Substitutions in a nanobody designed against a GreA/GreB C-terminal domain protein

Target sequence: MALRVSIILLYRRCRFFSGKFVVAFGAEVDVMAEDDTRRTFRIVGEDEADPAHGLIAPYSPLGDALLSAELGSIVEWRKPAGTVDLVIVAIRFP

Starting nanobody sequence: QVQLVESGGGLVQPGRSLRLSCAASGYSLKYLNSAWYRQAPGKQRELVASIDIDGDTDYADSVKGRFTISRDNGKNTVYLQMNSLKPEDTAVYYCNVGGRNYWGQGTQVTVSS

Predicted starting complex, target first:
């Protein structure tokens, strides 16, 4: 798979050292809201999902917002009560 | 909400320098990837330079060696130092943070004799 080093930063980074900075299935992700509230989520299978404990299905509104997000980006979580912006501040692959 | 204010543009002669600033509020830039884009009349907006949260930078081939992106976390500001300016650098310059569609109004840079 060819990595494209691109001067156009359109929603991805293509570098040997930066290829691991996106949220993927199984990742543990720290996010920060505008009020500096920091939360941890993990992207898990639908059968393992437990939103109360931060275990998020990939096709849920939050899972969809987090998947493929880059470290240092802002994602939009659409909730019934409104939209919350989250900054991706850490990505781990336990 | 992040808010971005670009400044530092102007009319300069070829070979001169300008320093653009992008002051951000709402989020700390130490947690955000930042970039400068430019758009010349009749052209698509193009990435000029980027700096990620680890401080790694990338540049368009057309500006490499002449432009330097930097960030001052204490002032929550991203800079673009533009040296050896050429007429083809003429454009409105926009900063972007977080990879979202958060854009300022831009700052005009015109390089002409």
């Amino acid at each position: 798979m060819a990595l494209r080093v691109s001067i156009i930063l359109l929603y991805r980074r293509c570098r040997f050292f930066s290829g691991k900075f996106v949220v993927a299935f199984g990742a543990e992700v720290d996010v920060m809201a505008e009020d500096d509230t920091r939360r941890t989520f993990r992207i898990v299978g639908e059968d393992e999902a437990d939103p109360a404990h931060g275990l998020i299905a990939p096709y849920s509104p939050l899972g969809d917002a987090l998947l493929s997000a880059e470290l240092g980006s802002i994602v939009e979580w659409r909730k019934p009560a409104g939209t919350v912006d989250l900054v991706i501040v850490a990505i781990r692959f336990p | 909400q992040v808010q971005l204010v670009e400044s530092g543009g102007g009319l300069v002669q070829p070979g001169r320098s300008l320093r653009l600033s992008c002051a951000a509020s709402g989020y700390s830039l130490k947690y955000l990837n930042s970039a400068w884009y430019r758009q010349a009349p009749g052209k698509q907006r193009e990435l000029v330079a980027s700096i990620d949260i680890d401080g790694d930078t990338d540049y368009a081939d057309s500006v490499k060696g002449r432009f330097t992106i930097s960030r001052d976390n204490g002032k929550n500001t991203v800079y673009l130092q533009m040296n050896s300016l050429k007429p083809e650098d003429t454009a409105v310059y926009y900063c972007n943070v977080g990879g979202r569609n958060y854009w300022g109004q831009g700052t005009q840079v015109t390089v002409s004799s």

The target was the transcription elongation factor GreA/GreB C-terminal domain-containing protein of Falsihalocynthiibacter arcticus. The site covered its strand segments Met32–Ala33, Gly72–Ile74 and Asp85–Val89, with neighbouring loops. All structures and outcomes were computed by structure prediction, and none was measured. Numbering is sequential along each chain, not by an antibody scheme.

In the starting nanobody, Tyr27, Tyr31 and Leu32 of CDR1 lay against a largely hydrophobic target surface that included Met32, Ile74, Val87 and Val89. Binder Asn33 and Gly98 paired backbone to backbone with target Gly72 and Ile74, respectively. Ile53 of CDR2 rested on target Leu71, and Arg100 of CDR3 formed salt bridges with target Glu76 and Asp85.

In trial 1, Tyr27Trp/Tyr31Gly lowered the predicted affinity. The binder shifted, and Trp27 kept contact with target Glu34 and Val87 but exchanged Ile74 for Ala33. Gly31, having no side chain, lost the tyrosine's packing against target Met32 and Val89. Uncovering that hydrophobic surface was a plausible cost, although the tryptophan may also have contributed.

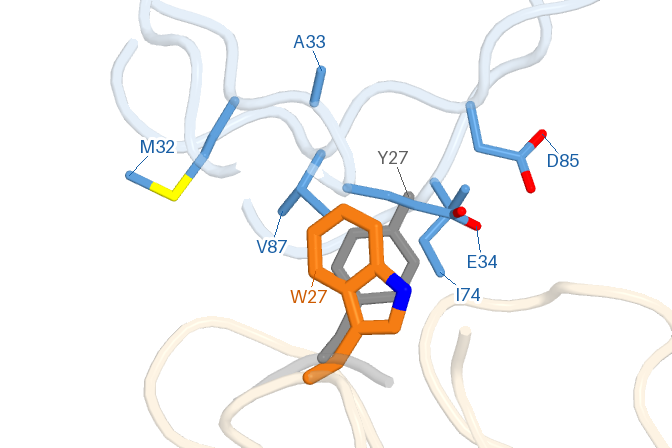
Tyr27Trp near target Glu34, Ile74 and Val87, with the old side chain gray, the new one orange and target residues blue. Throughout, dashed lines are the polar contacts of just the one model drawn; the description keeps to bonds found in a majority of the models.

Trial 2, Leu32Tyr/Ile53Phe, registered a large fall in predicted affinity. Leu32 had fitted against target Ile74 and Val87, and Ile53 against target Leu71. With aromatic rings at both positions, no reliable binding arrangement emerged. One or both sites may have lacked room for a ring.

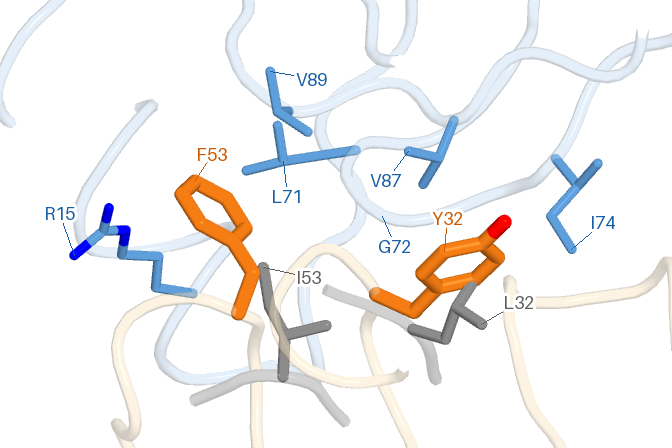
Leu32Tyr/Ile53Phe with target Leu71, Ile74 and Val87.

With Asp52Ala/Asp56Ser in place in trial 3, the target was predicted to be engaged about as well as by the starting design, which was retained. Neither CDR2 position touched the target consistently before or after, so the two carboxylates appeared dispensable at this stage, despite some movement of the binder.

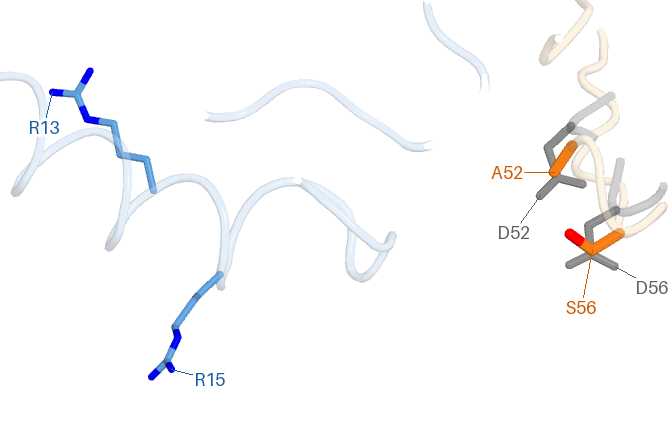
Asp52Ala/Asp56Ser with target Arg13 and Arg15.

Gly26Thr/Tyr27Leu, in trial 4, left the expected affinity about the same and was not adopted. The binder moved, but Leu27 covered the same target residues as the tyrosine, Glu34, Ile74 and Val87, while Thr26 only grazed target Glu34. An aromatic ring was apparently not essential at position 27.

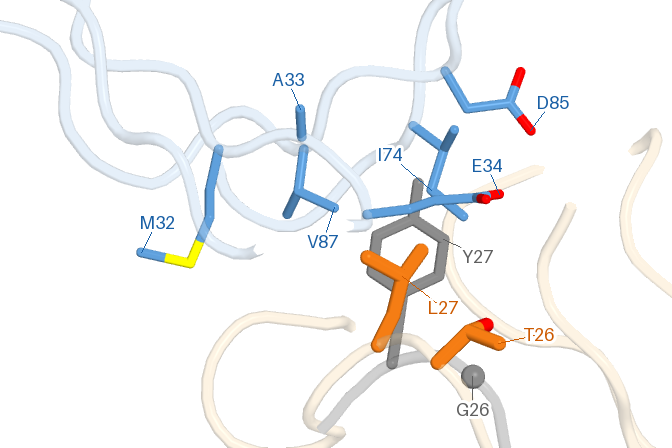
Gly26Thr/Tyr27Leu with target Glu34, Ile74 and Val87.

Trial 5, Tyr31Phe/Leu32Arg, showed a steep drop in predicted affinity, and the complex could not be modelled with confidence. Phenylalanine removed only a hydroxyl from the ring that had lain on target Met32 and Val89, whereas arginine put a charge where leucine had met target Ile74 and Val87. Arg32 was chemically the likelier cause, but was not tested alone.

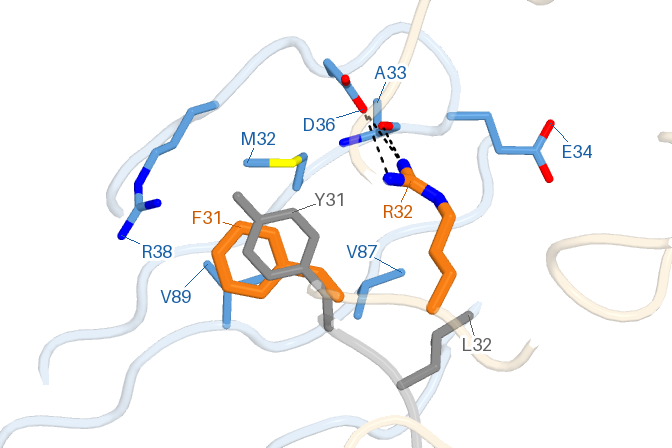
Tyr31Phe/Leu32Arg with target Met32, Val87 and Val89.

With Asp52Arg/Thr57Asp in trial 6, the target was predicted to be bound better than by the starting design. The binder repositioned, and Arg52 formed a salt bridge with target Glu70, where the like-charged aspartate had made no lasting contact. Position 57 stayed clear of the target, so the new ion pair was the more evident explanation. This became the best design so far.

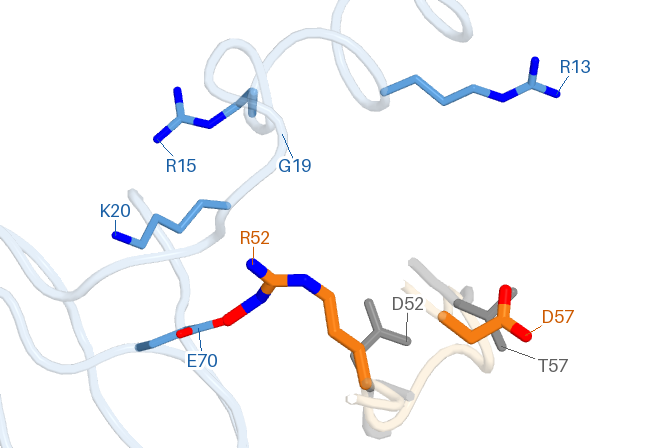
Asp52Arg/Thr57Asp with target Lys20 and Glu70.

In trial 7, Tyr27Met/Val97Tyr reduced the computed affinity. In the best design so far, Tyr27 hydrogen-bonded to target Glu34 as well as packing there. Methionine lost that bond and the contact with target Ile74, which may have explained the decline. Position 97 in CDR3 only brushed target Ile74 as either residue.

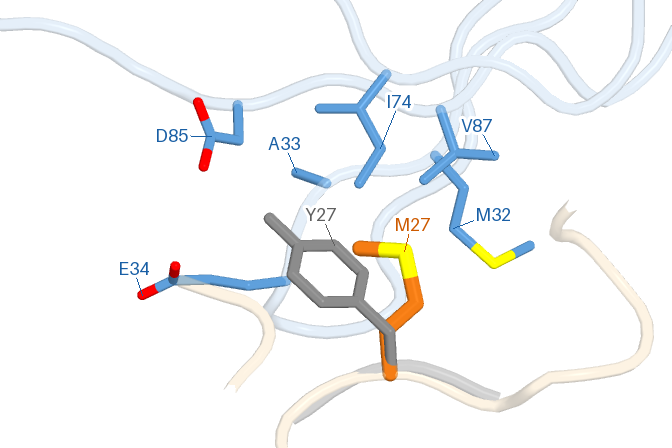
Tyr27Met with target Glu34, Ile74 and Val87.

Trial 8, Tyr27Arg/Arg100Lys, registered a rise in predicted affinity and was carried forward. Arg27 gave up the tyrosine's hydrogen bond to target Glu34 and its contact with Ile74, but still lay against Glu34 and Val87 and now hydrogen-bonded to the target backbone at Met32, Ala33 and Asp85. Arginine's long stem and several donor groups suit such a mixture of nonpolar surface and backbone carbonyls. Lys100 kept the packing on target Ile74 and the salt bridge to Asp85, and restored one to Glu76. Either substitution could have supplied the gain.

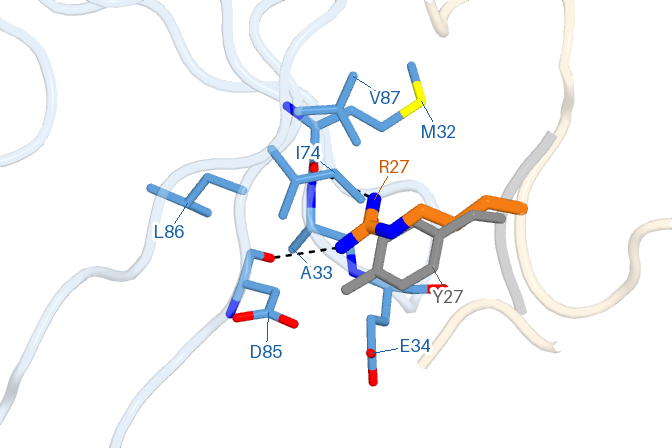
Tyr27Arg with target Met32, Ala33, Glu34, Asp85 and Val87.

With Arg52His/Ile53Val in place in trial 9, the target was predicted to be engaged better than by the best design so far, and both substitutions were kept. His52 surrendered the salt bridge to target Glu70 and packed against target Phe17 as well as Lys20, while the smaller Val53 still reached target Leu71. As the binder shifted, its Asn33 lost a hydrogen bond to target Glu70, but its Ser50 met target Phe17, and its Asp54 and Asp56 both formed salt bridges with target Lys20. Removing the positive arginine may have made it easier for this acidic loop to settle around the lysine.

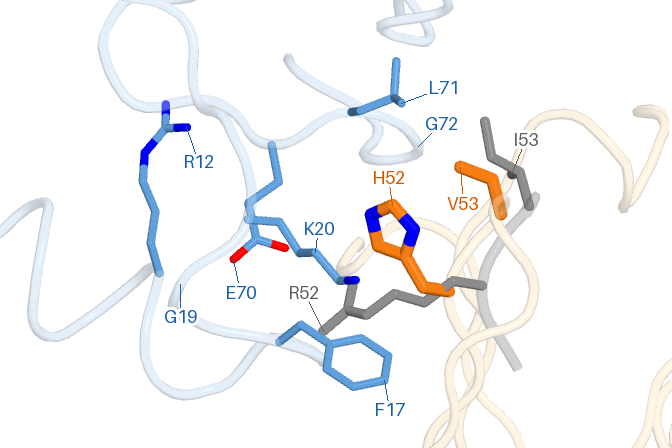
Arg52His/Ile53Val with target Phe17, Lys20, Glu70 and Leu71.

In trial 10, Arg27Ile/Asp56Phe greatly lowered the predicted affinity. Isoleucine could make none of the arginine's hydrogen bonds to the target backbone and only skimmed target Ile74 and Val87, while Phe56 lost the salt bridge to target Lys20. The binder moved, its Ser50 and His52 left target Phe17, and its Gln1 lost a backbone hydrogen bond to target Glu34. Removing polar anchors from two loops at once probably accounted for the size of the loss.

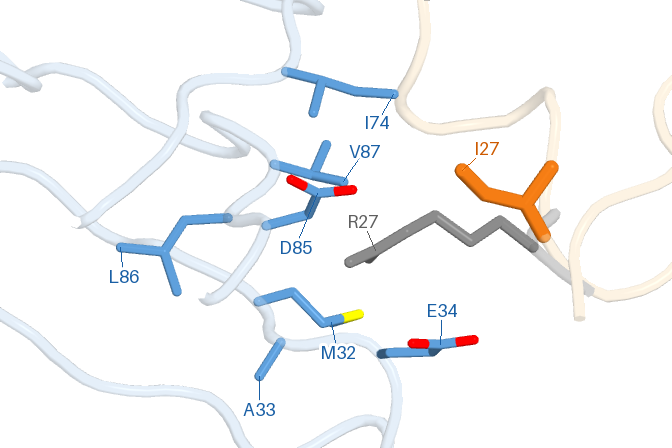
Arg27Ile with target Met32, Ala33, Ile74, Asp85 and Val87.

Trial 11, Ser50Gly/Asp58Asn, showed little change in predicted affinity and was not kept. Both original CDR2 residues had lain against target Phe17. Gly50 made only slight contact, but Asn58 packed on target Phe16 and hydrogen-bonded to its backbone, and binder framework residue Leu47 also reached that ring. The gains and losses seemed to cancel.

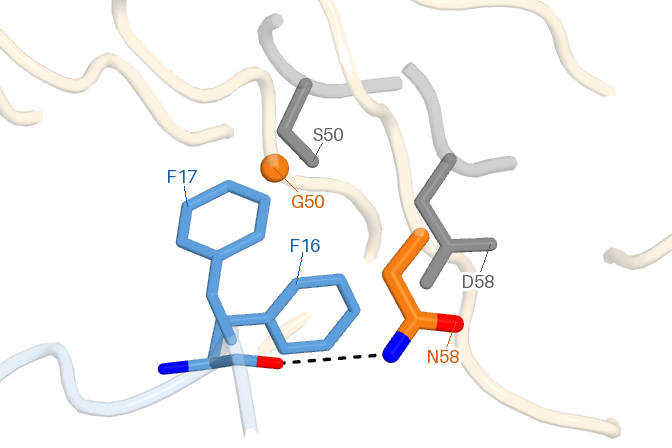
Ser50Gly/Asp58Asn with target Phe16 and Phe17.

With Asp56Ser/Lys100Arg in trial 12, the target was predicted to be held less well than by the best design so far. Ser56 offered target Lys20 a hydrogen bond in place of a salt bridge, and Arg100 stayed on target Ile74 without pairing with Asp85. Binder Ser50 and His52 left target Phe17, and new contacts, including those of binder Tyr102 with target Ile74 and Asp85, did not compensate. Asp56Ser had been tolerated in trial 3, before that residue engaged the target, and Arg100 had reached Asp85 in earlier designs, so any cost of either probably depended on its surroundings.

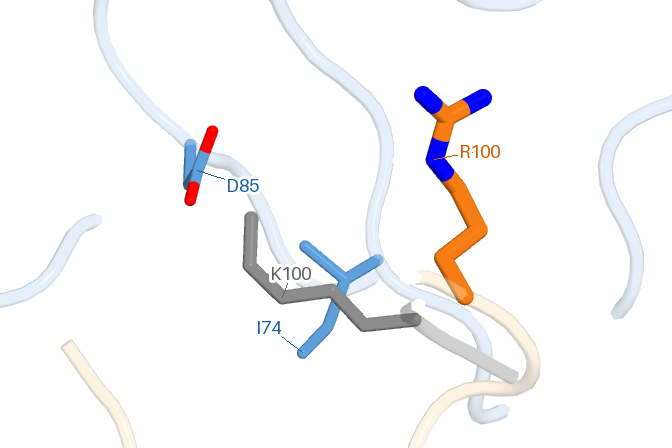
Lys100Arg with target Ile74 and Asp85.

In trial 13, Ser34Ala/Asp57Thr left the modelled affinity essentially unchanged and was not adopted. Binder position 34 stayed off the target, position 57 only grazed target Phe17 in either form, and Arg27 lost its hydrogen bond to target Ala33 without evident penalty. That Thr57 could be restored fitted the view that Arg52 had driven the gain in trial 6.

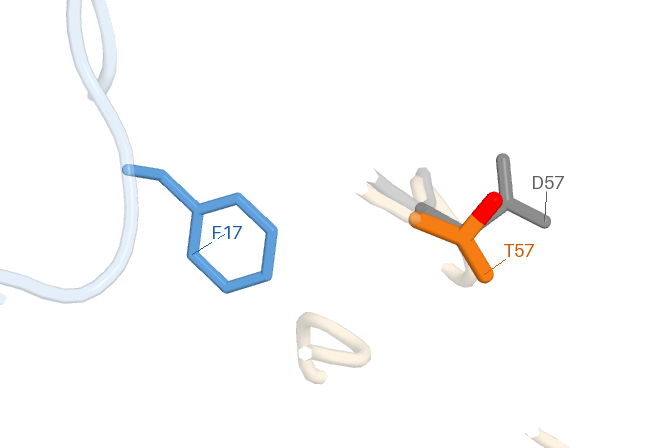
Asp57Thr with target Phe17.

Trial 14, Ser50Gln/Ile51Leu, also registered about the same predicted affinity, and the best design so far stood. Gln50 lost the serine's packing on target Phe17, Leu51 lost a marginal contact with the same ring, and binder Arg27 again released target Ala33. None of these contacts appeared essential.

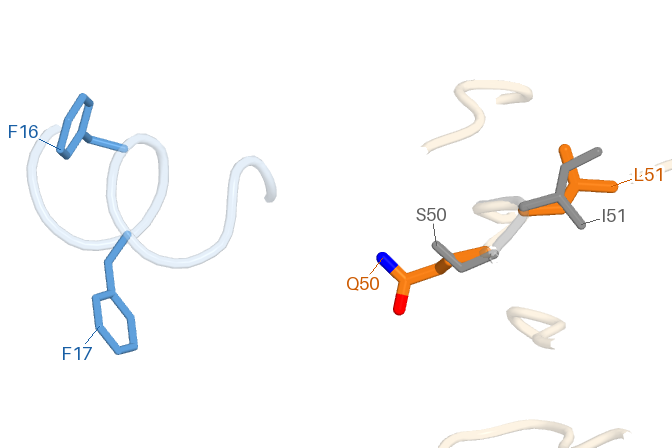
Ser50Gln/Ile51Leu with target Phe16 and Phe17.

With Ser50Leu/Gly98Asn in place in trial 15, the target was predicted to be engaged far less well, and no dependable complex was obtained. Ser50 had touched target Phe17, and Gly98 in CDR3 had paired with the backbone of target Ile74. Position 50 had accepted both glycine and glutamine, so suspicion fell on Asn98, whose side chain may have obstructed the close approach of the two backbones. A contribution from Leu50 could not be excluded.

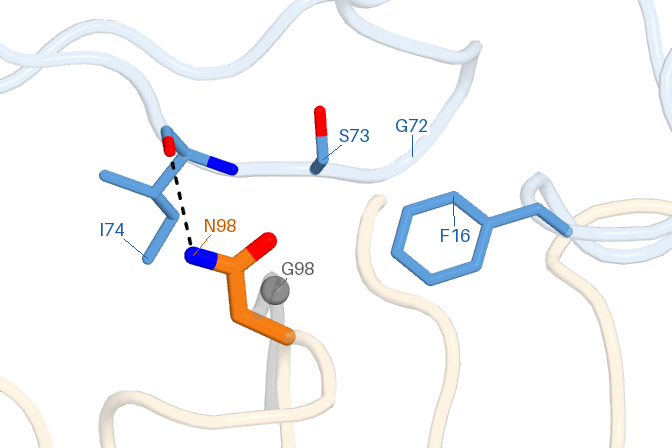
Gly98Asn with target Gly72, Ser73 and Ile74.

In trial 16, Arg27Tyr/His52Asp, which restored two starting residues, decreased the expected affinity. Tyr27 still packed extensively and hydrogen-bonded to target Glu34 and Asp85, but lacked the arginine's bonds to the target backbone at Met32 and Ala33. Asp52 lost the histidine's contacts with target Phe17 and Lys20, and the salt bridges from binder Asp54 and Asp56 to that lysine disappeared too. This suggested that His52 helped to seat the whole CDR2 loop.

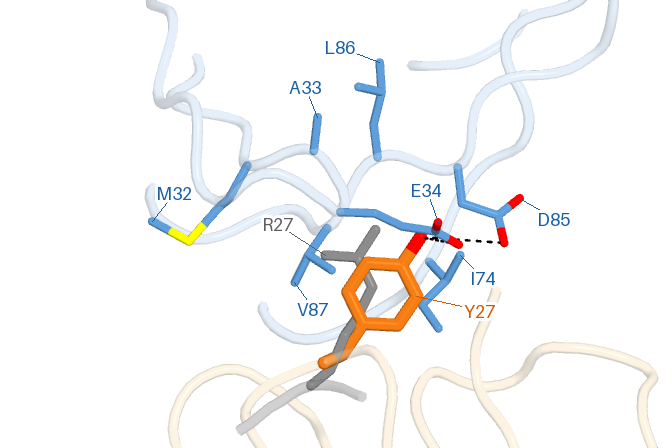
Arg27Tyr with target Met32, Ala33, Glu34, Asp85 and Val87.

Trial 17, Val53Gly/Asp58Trp, showed a large loss of predicted affinity. Gly53 no longer reached target Leu71, and the bulky Trp58 traded packing on target Phe17 for a glancing contact with Phe16. Farther away, binder Gln1 lost its hydrogen bond to target Glu34, and Arg27 lost those to target Met32 and Ala33. The missing hydrophobic contact, the added bulk or both may have unsettled the wider interface.

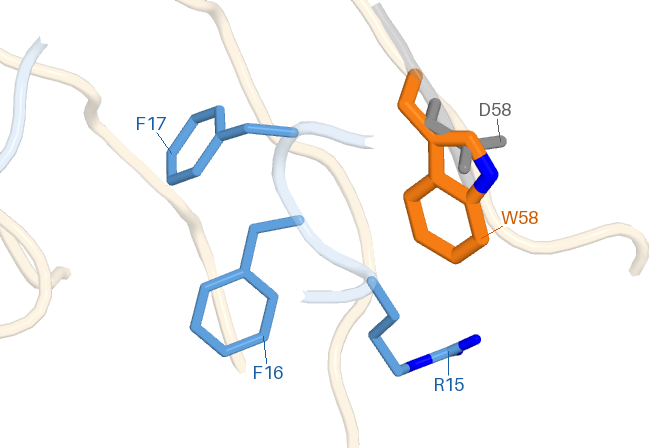
Asp58Trp with target Phe16 and Phe17.

With Ser34Asn/Asn101Ser in trial 18, the target was predicted to be engaged less well than by the best design so far. Neither position, in CDR1 and CDR3 respectively, made steady contact before or after, so direct contacts did not explain the result. Elsewhere, binder Ser50 and His52 left target Phe17 and Arg27 released target Ala33, while Lys100 gained packing on target Glu76.

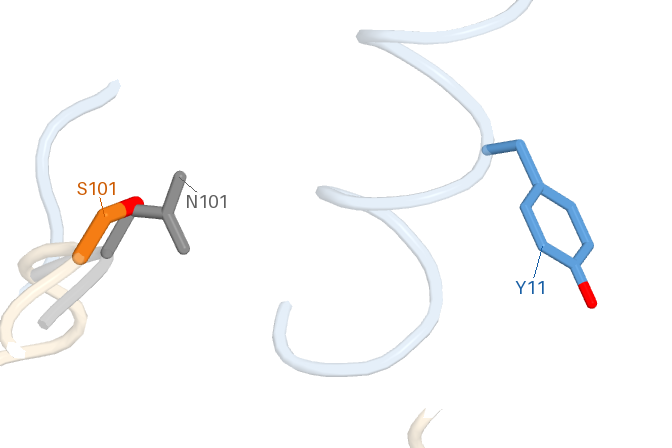
Asn101Ser with target Tyr11.

The best design overall was that of trial 9, carrying Tyr27Arg/Asp52His/Ile53Val/Thr57Asp/Arg100Lys relative to the start. Its interface was modelled with confidence, and its predicted binding was far better than that of the starting nanobody.

Final nanobody sequence: QVQLVESGGGLVQPGRSLRLSCAASGRSLKYLNSAWYRQAPGKQRELVASIHVDGDDDYADSVKGRFTISRDNGKNTVYLQMNSLKPEDTAVYYCNVGGKNYWGQGTQVTVSS

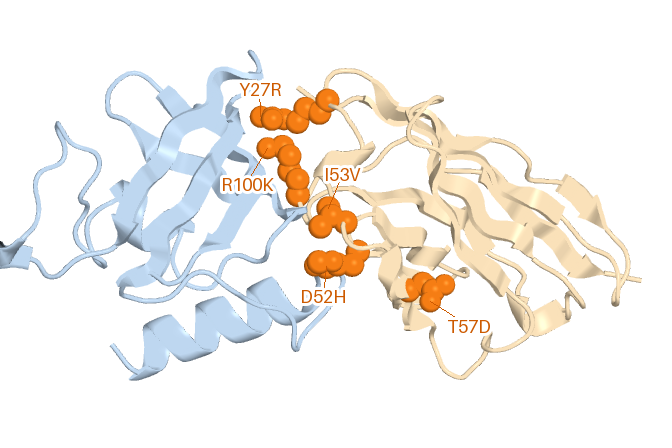
The whole final complex, with the target pale blue, the binder pale orange and the side chains that differ from the start as orange spheres.

Because substitutions were made in pairs, preferences at single positions remained inferences. At the centre of the site, the predictions favored an aromatic residue at binder position 31 over target Met32 and Val89, leucine at 32 against target Ile74 and Val87, and a small branched hydrophobic residue at 53 on target Leu71. They also favored keeping binder Asn33 and Gly98 paired with the target backbone at Gly72 and Ile74. Around this centre, they favored arginine at 27 to reach the target backbone, lysine at 100 beside target Asp85, histidine at 52 against target Phe17 and Lys20, and aspartates at 54 and 56 to pair with that lysine. Positions 50, 51 and 57 were more forgiving. The predictions argued against charge or aromatic bulk at 32, glycine at 31 or 53, a side chain at 98, tryptophan at 58, and hydrophobic replacements that removed the polar contacts at 27 and 56.